# Reading a minibinder interface with yeast Nem1, one mutant at a time

The target is the FCP1 homology domain of Nuclear envelope morphology protein 1 (Nem1) from Saccharomyces cerevisiae.

Target sequence: NTQKKKKLVIDLDETLIHSASRSTTHSNSSQGHLVEVKFGLSGIRTLYFIHKRPYCDLFLTKVSKWYDLIIFTASMKEYADPVIDWLESSFPSSFSKRYYRSDCVLRDGVGYIKDLSIVKDSEENGKGSSSSLDDVIIIDNSPVSYAMNVDNAIQVEGWISDPTDTDLLNLLPFLEAM

Starting minibinder sequence: MSFDERMDGFVETLKELFPRLAAGDPAAKAELRAAIAELRSAIESDPDMPERARRLRLRFVERLERRVESR

Co-folded model of the target and the binder:
């Protein structure tokens, strides 16, 4: 009913997916999605097995109808991009913007903070953005991530492997209503 | 009434009331407070709701309460 969608900023690791390194004979690696990441010019390659949180594809499909979706991760671009590409292959839309560790504010003794002001500024460039963050929601498993914008945040518990997790499913009615 | 049915009705109520609140309707604020309080009670008292789901839903209720009071 508005002409402009609200923004939903979503964390990646332990919120939408969990990744595990190749080394495991105890993992469900044969069931996970394989991502190969090359860091730097060294030629060293790391294999990650990625599992989606239960209801991840349904969640992204539904919220993409209501929100402008943005990924904001504390991970490196080289790792995050293949994972996000894979997520985008499984729902009918895409993330309009991706933010990475390099976009976070690092505070000694605290960690990586996701400053939501850069999300607002990127959309309203040239308009003298004086608007509040009322139209921005962040979903993240770590309180440190949203320490600068606690009123915009909805914390989910971090997910690693529990196939009975329903957190993403349970968020949908509230996100529809907001 | 099941919790899912209660939640569906709540979503429709918020879709009606938030635009009225934004338009300055004083009755909308009171109606929102009542609807949110009813949902909070249902969440807190549901014996079959997993504790993880209860905590997540109560965090949303707190956010809704703040949104209503900031208007």
């Amino acid at each position: 009913n508005t002409q402009k969608k609200k923004k939903l900023v979503i964390d990646l690791d332990e919120t939408l997916i969990h990744s595990a390194s190749r080394s495991t004979t105890h993992s469900n690696s044969s069931q996970g999605h394989l991502v190969e990441v090359k860091f730097g010019l060294s030629g060293i390659r790391t294999l990650y097995f990625i599992h989606k949180r239960p209801y991840c594809d349904l969640f992204l499909t539904k919220v993409s109808k209501w929100y402008d979706l943005i990924i904001f991760t504390a991970s490196m671009k080289e790792y995050a991009d293949p994972v996000i590409d894979w997520l985008e292959s499984s729902f009918p839309s895409s993330f309009s913007k991706r933010y990475y560790r390099s976009d976070c504010v690092l505070r000694d003794g605290v960690g990586y903070i996701k400053d939501l002001s850069i999300v607002k500024d990127s959309e309203e460039n040239g308009k003298g953005s004086s608007s509040s963050l009322d139209d921005v929601i962040i979903i993240d498993n770590s309180p440190v991530s949203y320490a600068m914008n606690v009123d915009n945040a909805i914390q989910v518990e971090g997910w690693i492997s529990d196939p009975t997790d329903t957190d993403l499913l349970n968020l949908l009615p509230f996100l529809e209503a907001m | 009434m099941s919790f899912d049915e209660r939640m569906d009705g709540f979503v429709e109520t918020l879709k009606e009331l938030f635009p009225r609140l934004a338009a300055g309707d004083p009755a909308a604020k009171a109606e929102l407070r009542a609807a949110i309080a009813e949902l909070r009670s249902a969440i807190e008292s549901d014996p079959d709701m997993p504790e993880r789901a209860r905590r997540l839903r109560l965090r949303f209720v707190e956010r809704l309460e703040r949104r209503v009071e900031s208007r």

Every structure and every effect on binding described here comes from computational prediction, not from measurement.

## L56Y

With L56Y, would the binder hold the target more firmly? No, the predicted hold is far weaker, so the starting sequence remains the working design.

L56, in the binder's third helix, rests against target D167 and L171. With tyrosine there, the binder cannot be placed reliably on the target. The larger ring probably does not fit a space that suits leucine.

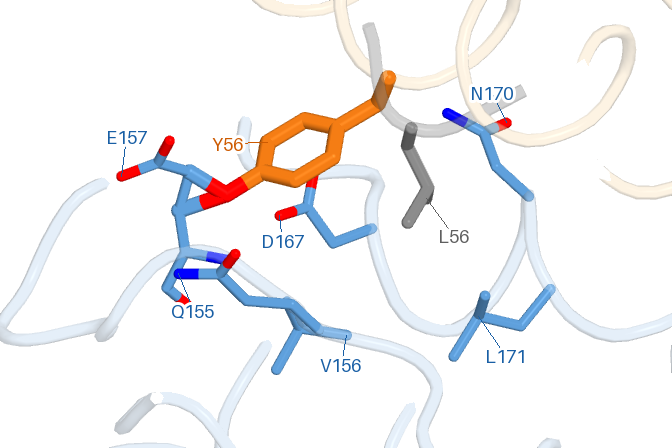
Binder L56Y near target D167, N170 and L171, with the old side chain in gray, the new one in orange and target residues in blue. The close-ups each come from a single predicted structure, whose polar contacts are dashed; the text follows the consensus of the predictions, so the two can differ.

## R59Q

Would you expect R59Q to destabilise the complex? No, it is predicted to stabilise it, and the replacement joins the working design.

In the third helix, binder R59 lies against target Q155 and hydrogen-bonds to its backbone. Glutamine keeps both interactions and also meets target I154, although binder R52 stops packing against target D167. A shorter, neutral side chain seems to sit better along this target strand.

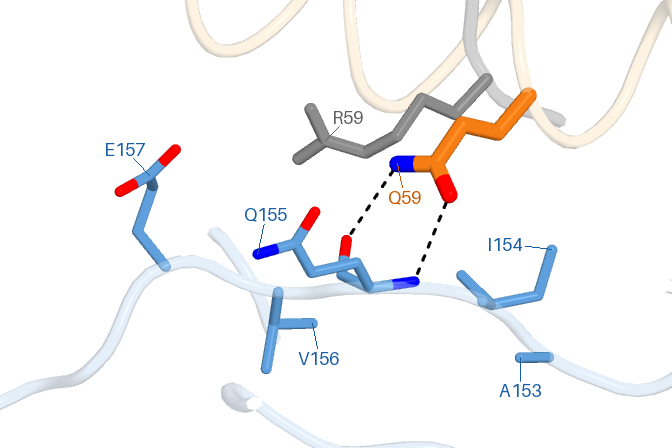
Binder R59Q beside target I154 and Q155.

## L56Y alongside Q59

With Q59 in place, should you prioritize L56Y when choosing binders to make? No, predicted binding falls sharply.

Leucine's contacts with target D167 and L171 again give way to a complex with no dependable arrangement. Shortening a side chain one helical turn away evidently does not make tyrosine acceptable.

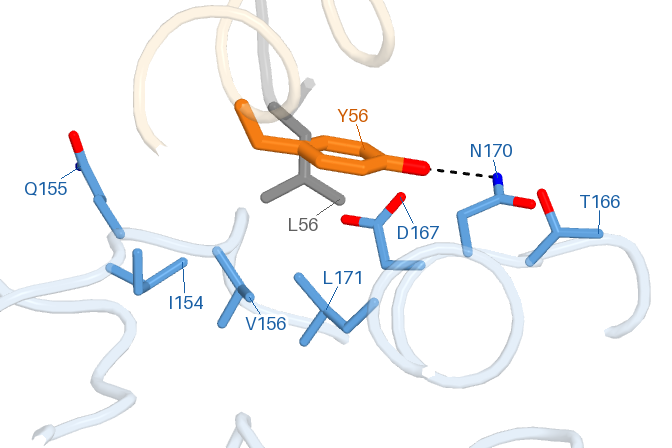
Binder L56Y among target Q155, D167 and L171.

## R71K

Would R71K give the binder a firmer grip? No, the modelled grip is about the same, and R71 stays.

Neither arginine nor lysine makes a lasting target contact from this loop position at the binder's end, which fits the neutral result. Nearby, binder R67 trades a hydrogen bond to the backbone of target M178 for one to that of D134.

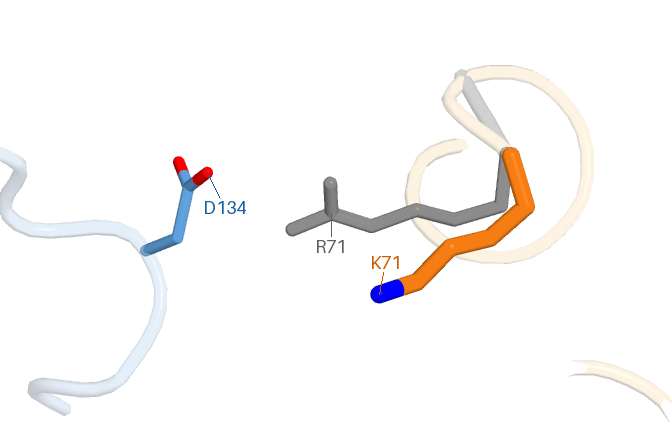
Binder R71K with target D134.

## L14F

Is L14F likely to make the complex less stable? Yes, though the predicted loss is slight. Leucine is kept.

Both side chains reach from the first helix to target A177, so the ring finds no new partner. Binder K15 no longer lies against target E176, while binder R52 and R67 gain contacts elsewhere. The added bulk may nudge the helix.

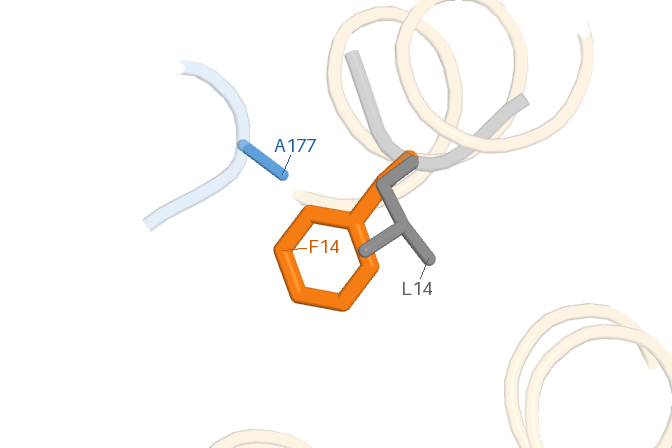
Binder L14F next to target A177.

## M7W

Does the M7W mutant deserve priority? No, its computed binding is far poorer.

Binder M7, in the first helix, lies across target P173 and F174. With tryptophan, no convincing bound arrangement emerges. Both residues are hydrophobic, so the likely problem is shape: flexible methionine can adapt to a surface where a rigid double ring cannot.

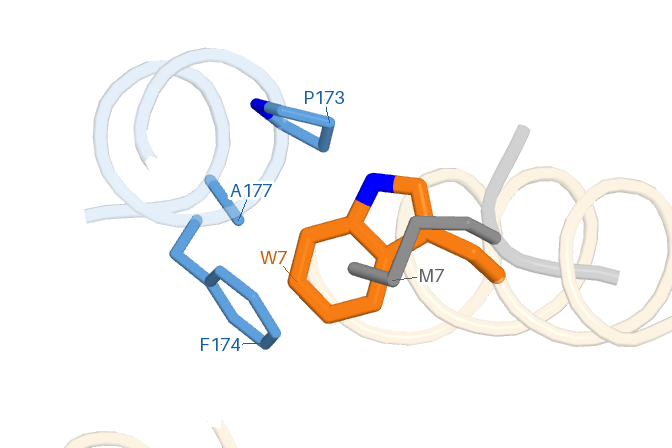
Binder M7W facing target P173, F174 and A177.

## R57H

If the binder carried R57H, would it hold on more tightly? No, it is predicted to hold far less tightly.

From the third helix, binder R57 hydrogen-bonds to target N170 and leans on F174. Histidine touches N170 but makes neither original interaction. Binder M7 and L39 also lose target F174, suggesting that the shorter side chain unsettles a shared patch, despite new salt bridges elsewhere.

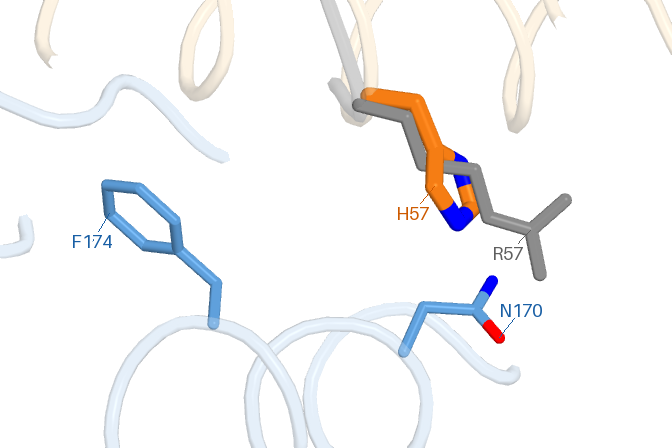
Binder R57H with target N170 and F174.

## P19A

Would you expect P19A to weaken the complex? No, predicted stability hardly moves, and the working design keeps proline.

Neither residue at this first-helix position steadily touches the target. Other contacts shuffle, with binder I43 taking over from L39 against target F174, but these shifts appear to balance out.

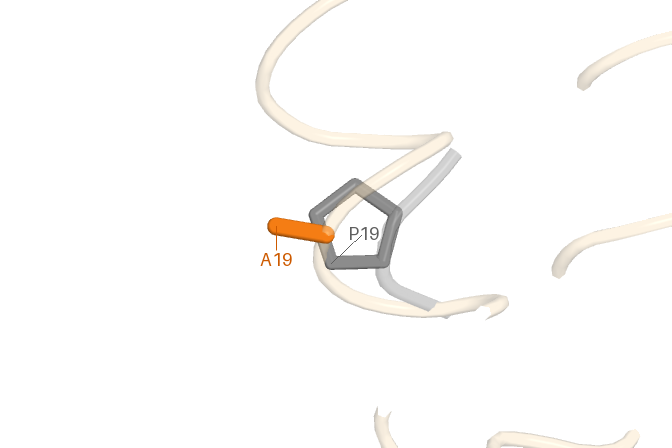
Binder P19A, with no target residue near enough to draw.

## R52H

Should R52H move up your list of binders to make? No, move it down, because predicted binding falls.

Binder R52, in the third helix, forms salt bridges with target D165 and D167 and rests against E157. Histidine only grazes target T166 and D167. This acidic patch seems to reward arginine's reach and charge, even with the target's positive R53 close by.

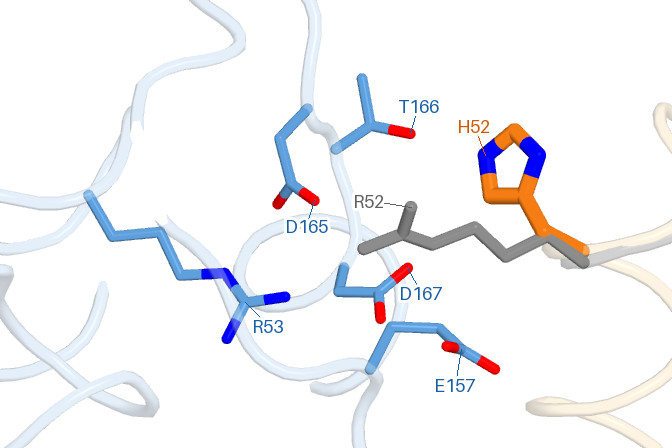
Binder R52H among target R53, E157, D165, T166 and D167.

## Q59K

Would the binder cling more firmly with Q59K? No, less firmly in the prediction, so glutamine stays.

Binder Q59 contacts target I154 and Q155 and bonds to the Q155 backbone, whereas lysine settles on no target residue. Both glutamine and arginine make that hydrogen bond, so their flat polar ends may suit the strand better than lysine's mobile tip.

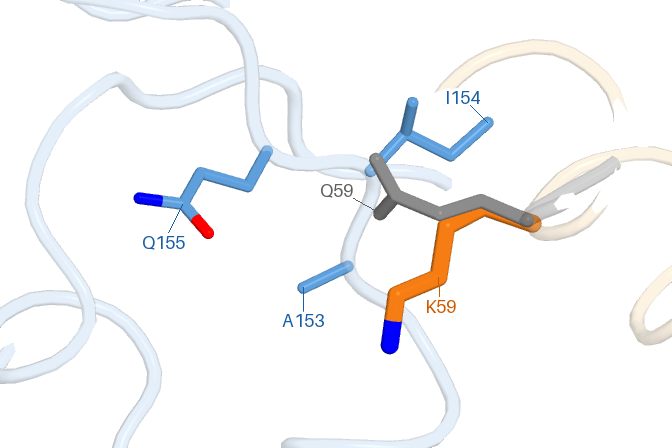
Binder Q59K beside target A153, I154 and Q155.

## F60E

Might F60E destabilise the complex? Yes, the predicted destabilisation is severe.

Binder F60 points from the third helix into a hydrophobic patch formed by target I154, L171, F174, L175 and M178. The glutamate mutant has no trustworthy docked position. A plausible cause is the cost of taking a charged group out of water and burying it among nonpolar side chains.

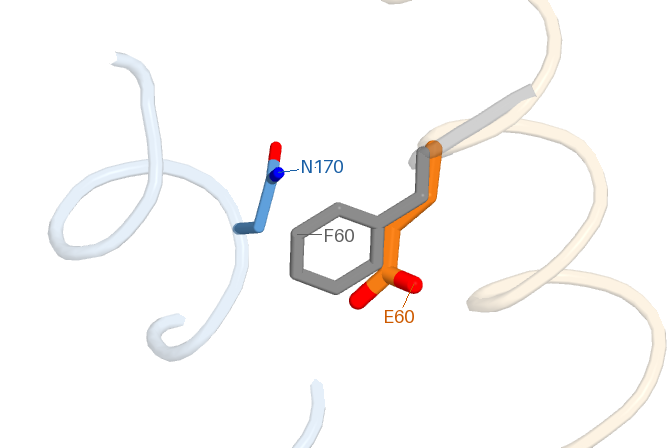
Binder F60E, with the old binder overlaid on the new pose and target N170 drawn.

## L14W

Is L14W a mutant to make first? No, binding is expected to drop.

Like leucine, tryptophan contacts target A177, and it adds a hydrogen bond to that residue's backbone. Elsewhere, binder R66 loses its bond to the backbone of target D151. Taken with L14F, this suggests a penalty that grows with size at position 14, which an extra hydrogen bond does not repay.

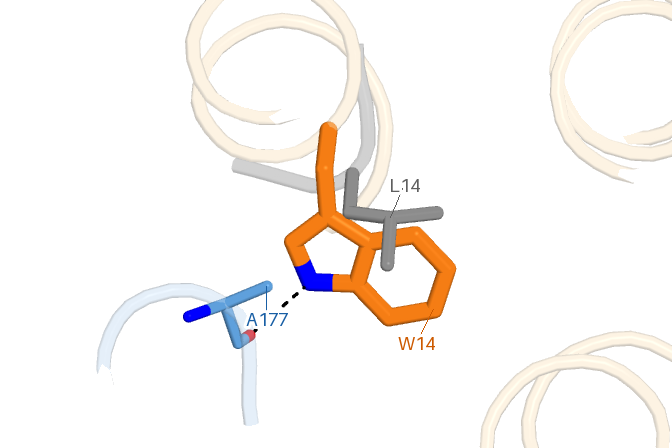
Binder L14W next to target A177.

## R63L

With R63L, would the binder hold the target more firmly? Yes, the predicted hold is far firmer, and L63 joins Q59 in the working design.

Binder R63, in the third helix, hydrogen-bonds to the backbones of target V136, D151 and N152 and touches N152 and M178. Leucine gives up those bonds and nestles against target I154 and M178, while binder R66 gains a salt bridge with target D151. A nonpolar side chain is probably easier to bury beside the hydrophobic patch than a charged one.

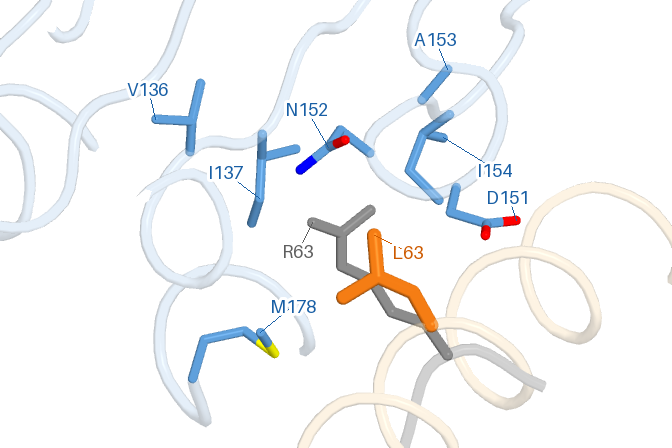
Binder R63L among target V136, D151, N152, I154 and M178.

## R52Q

Would you expect R52Q to cost the complex stability? Probably yes, although the prediction leaves some doubt. Arginine is retained.

Glutamine still reaches target E157, D165 and D167, but hydrogen bonds replace the salt bridges to the aspartates. As with histidine, losing the positive charge seems to outweigh any relief from repulsion by target R53.

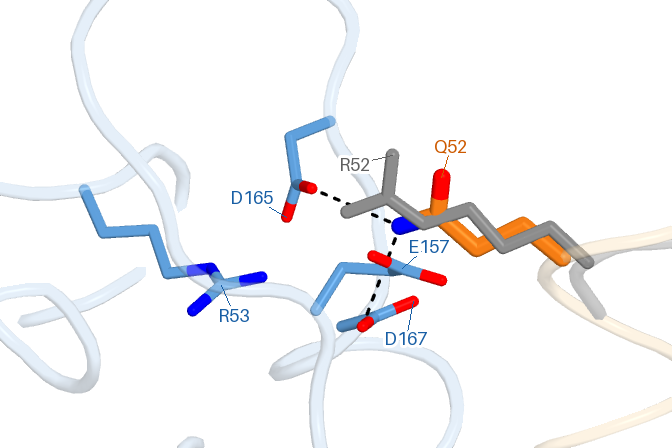
Binder R52Q with target R53, E157, D165 and D167.

## F60A

Should you give F60A priority? Yes, predicted binding rises, and the working design now carries Q59, A60 and L63.

Phenylalanine contacts target I137, I154, L171, F174, L175 and M178, while alanine keeps only F174. Binder L63, however, now also reaches target I137 and N152. Removing the ring may let the helix seat better without introducing glutamate's charge. Alanine is tested only alongside L63, so its benefit may depend on that neighbour.

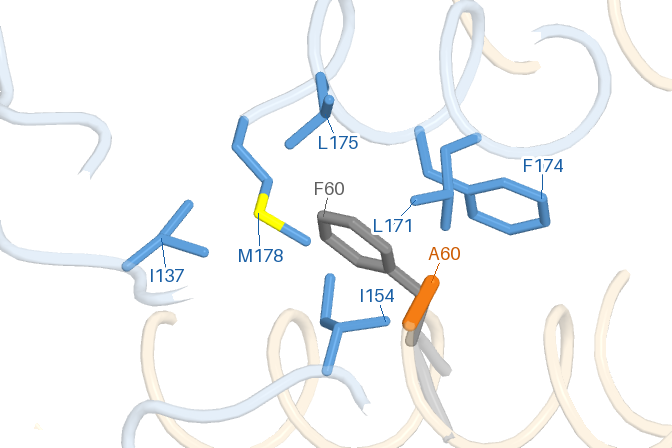
Binder F60A facing target I137, I154, L171, F174, L175 and M178.

## V61F

Would V61F tighten the binder's hold? No, the computed hold is much as before, and valine stays.

Binder V61, in the third helix, only brushes target F174, whereas phenylalanine sits against it. Binder I43 and L64 also gain contact with F174, but binder L39 loses it, and binder L14 leaves target A177. The gains and losses may cancel.

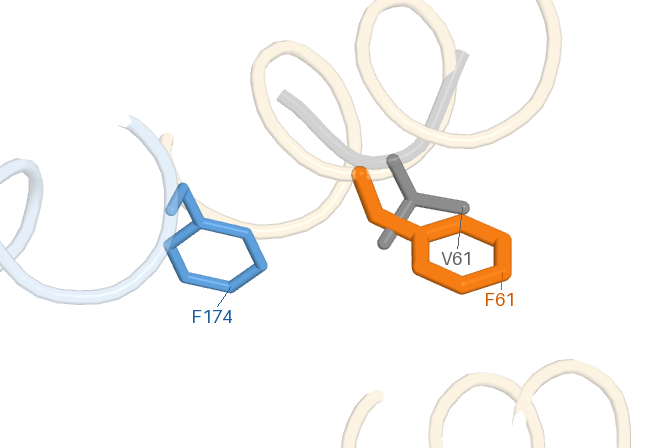
Binder V61F beside target F174.

## V61L

Is V61L likely to destabilise the complex? No, predicted stability stays about level, and the replacement is not adopted.

Leucine also turns valine's glancing touch on target F174 into a full contact. Neither larger residue helps, perhaps because binder M7, L39, R57 and A60 already surround that ring.

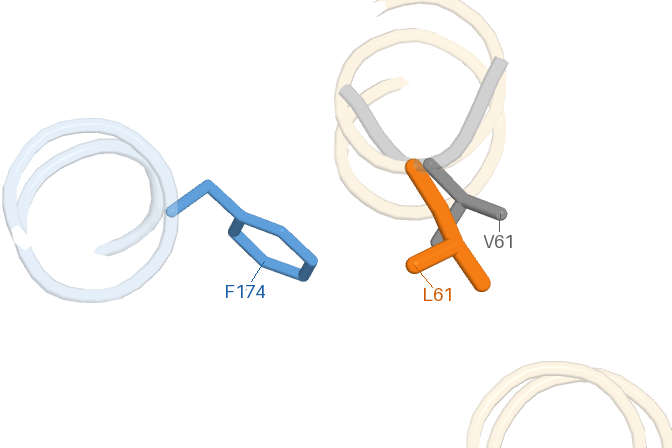
Binder V61L beside target F174.

## L63W

Is there a reason to prioritize L63W? Not particularly, since predicted binding is essentially unchanged. Leucine remains.

Tryptophan keeps leucine's contacts with target I137, I154 and M178 but not N152. Binder Q59 lets go of target Q155, while binder R52 gains a salt bridge with target E157. The site appears to accept a larger hydrophobic residue by rearranging other contacts.

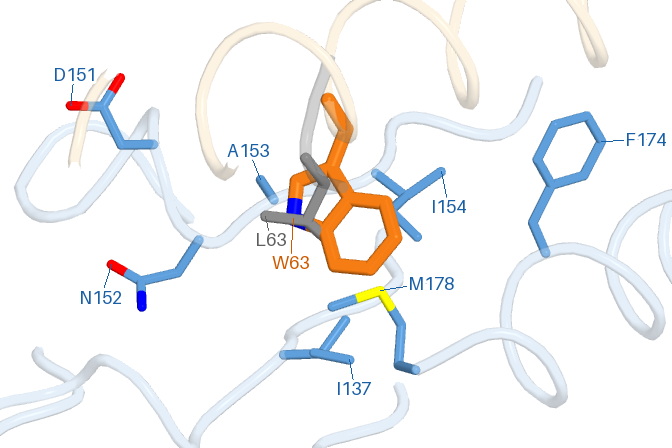
Binder L63W among target I137, N152, I154 and M178.

## F18W

If the binder carried F18W, would it grip more firmly? No, the predicted grip is about the same, and phenylalanine stays.

Binder F18, in the first helix, just skims target A177 and M178. Tryptophan hydrogen-bonds to the A177 backbone, while, among other shifts, binder R55 loses its salt bridge with target E157. As at position 14, a new bond to this backbone brings no overall gain.

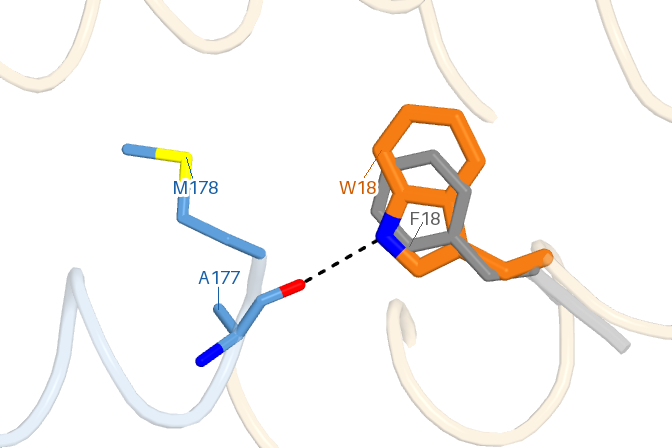
Binder F18W near target A177 and M178.

## The resulting design

The best design overall carries R59Q, F60A and R63L, all in the third helix. It is predicted to bind far better than the starting sequence, and its interface is modelled with confidence.

Final sequence: MSFDERMDGFVETLKELFPRLAAGDPAAKAELRAAIAELRSAIESDPDMPERARRLRLQAVELLERRVESR

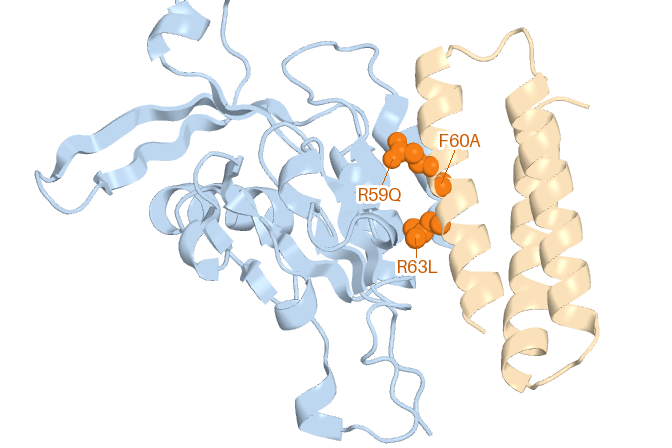
The whole final complex, with the target in pale blue, the binder in pale orange and the side chains that differ from the start as orange spheres.

## What this target wants from a binder

The predictions favor a nonpolar face on the binder's third helix, set against target I137, I154, L171, F174 and M178. That means leucine at 56, a hydrophobic residue at 63, where leucine and tryptophan do about equally well, and a small alanine at 60 when L63 is present. Binder M7 and R57 complete the cover of target F174, apparently helped by their long, flexible side chains.

Around that core, the predictions favor specific polar partners: arginine at binder position 52 for target D165 and D167, and glutamine at 59 for the backbone of target Q155.

The replacements to avoid most, by predicted binding, are tryptophan at 7, tyrosine at 56, histidine at 57 and glutamate at 60. Aromatic rings at 14, lysine at 59 and histidine or probably glutamine at 52 carry smaller penalties, while the replacements tried at 18, 19, 61 and 71 make little difference. On this target, matching each side chain's size and polarity to its surroundings appears to matter more than adding contacts.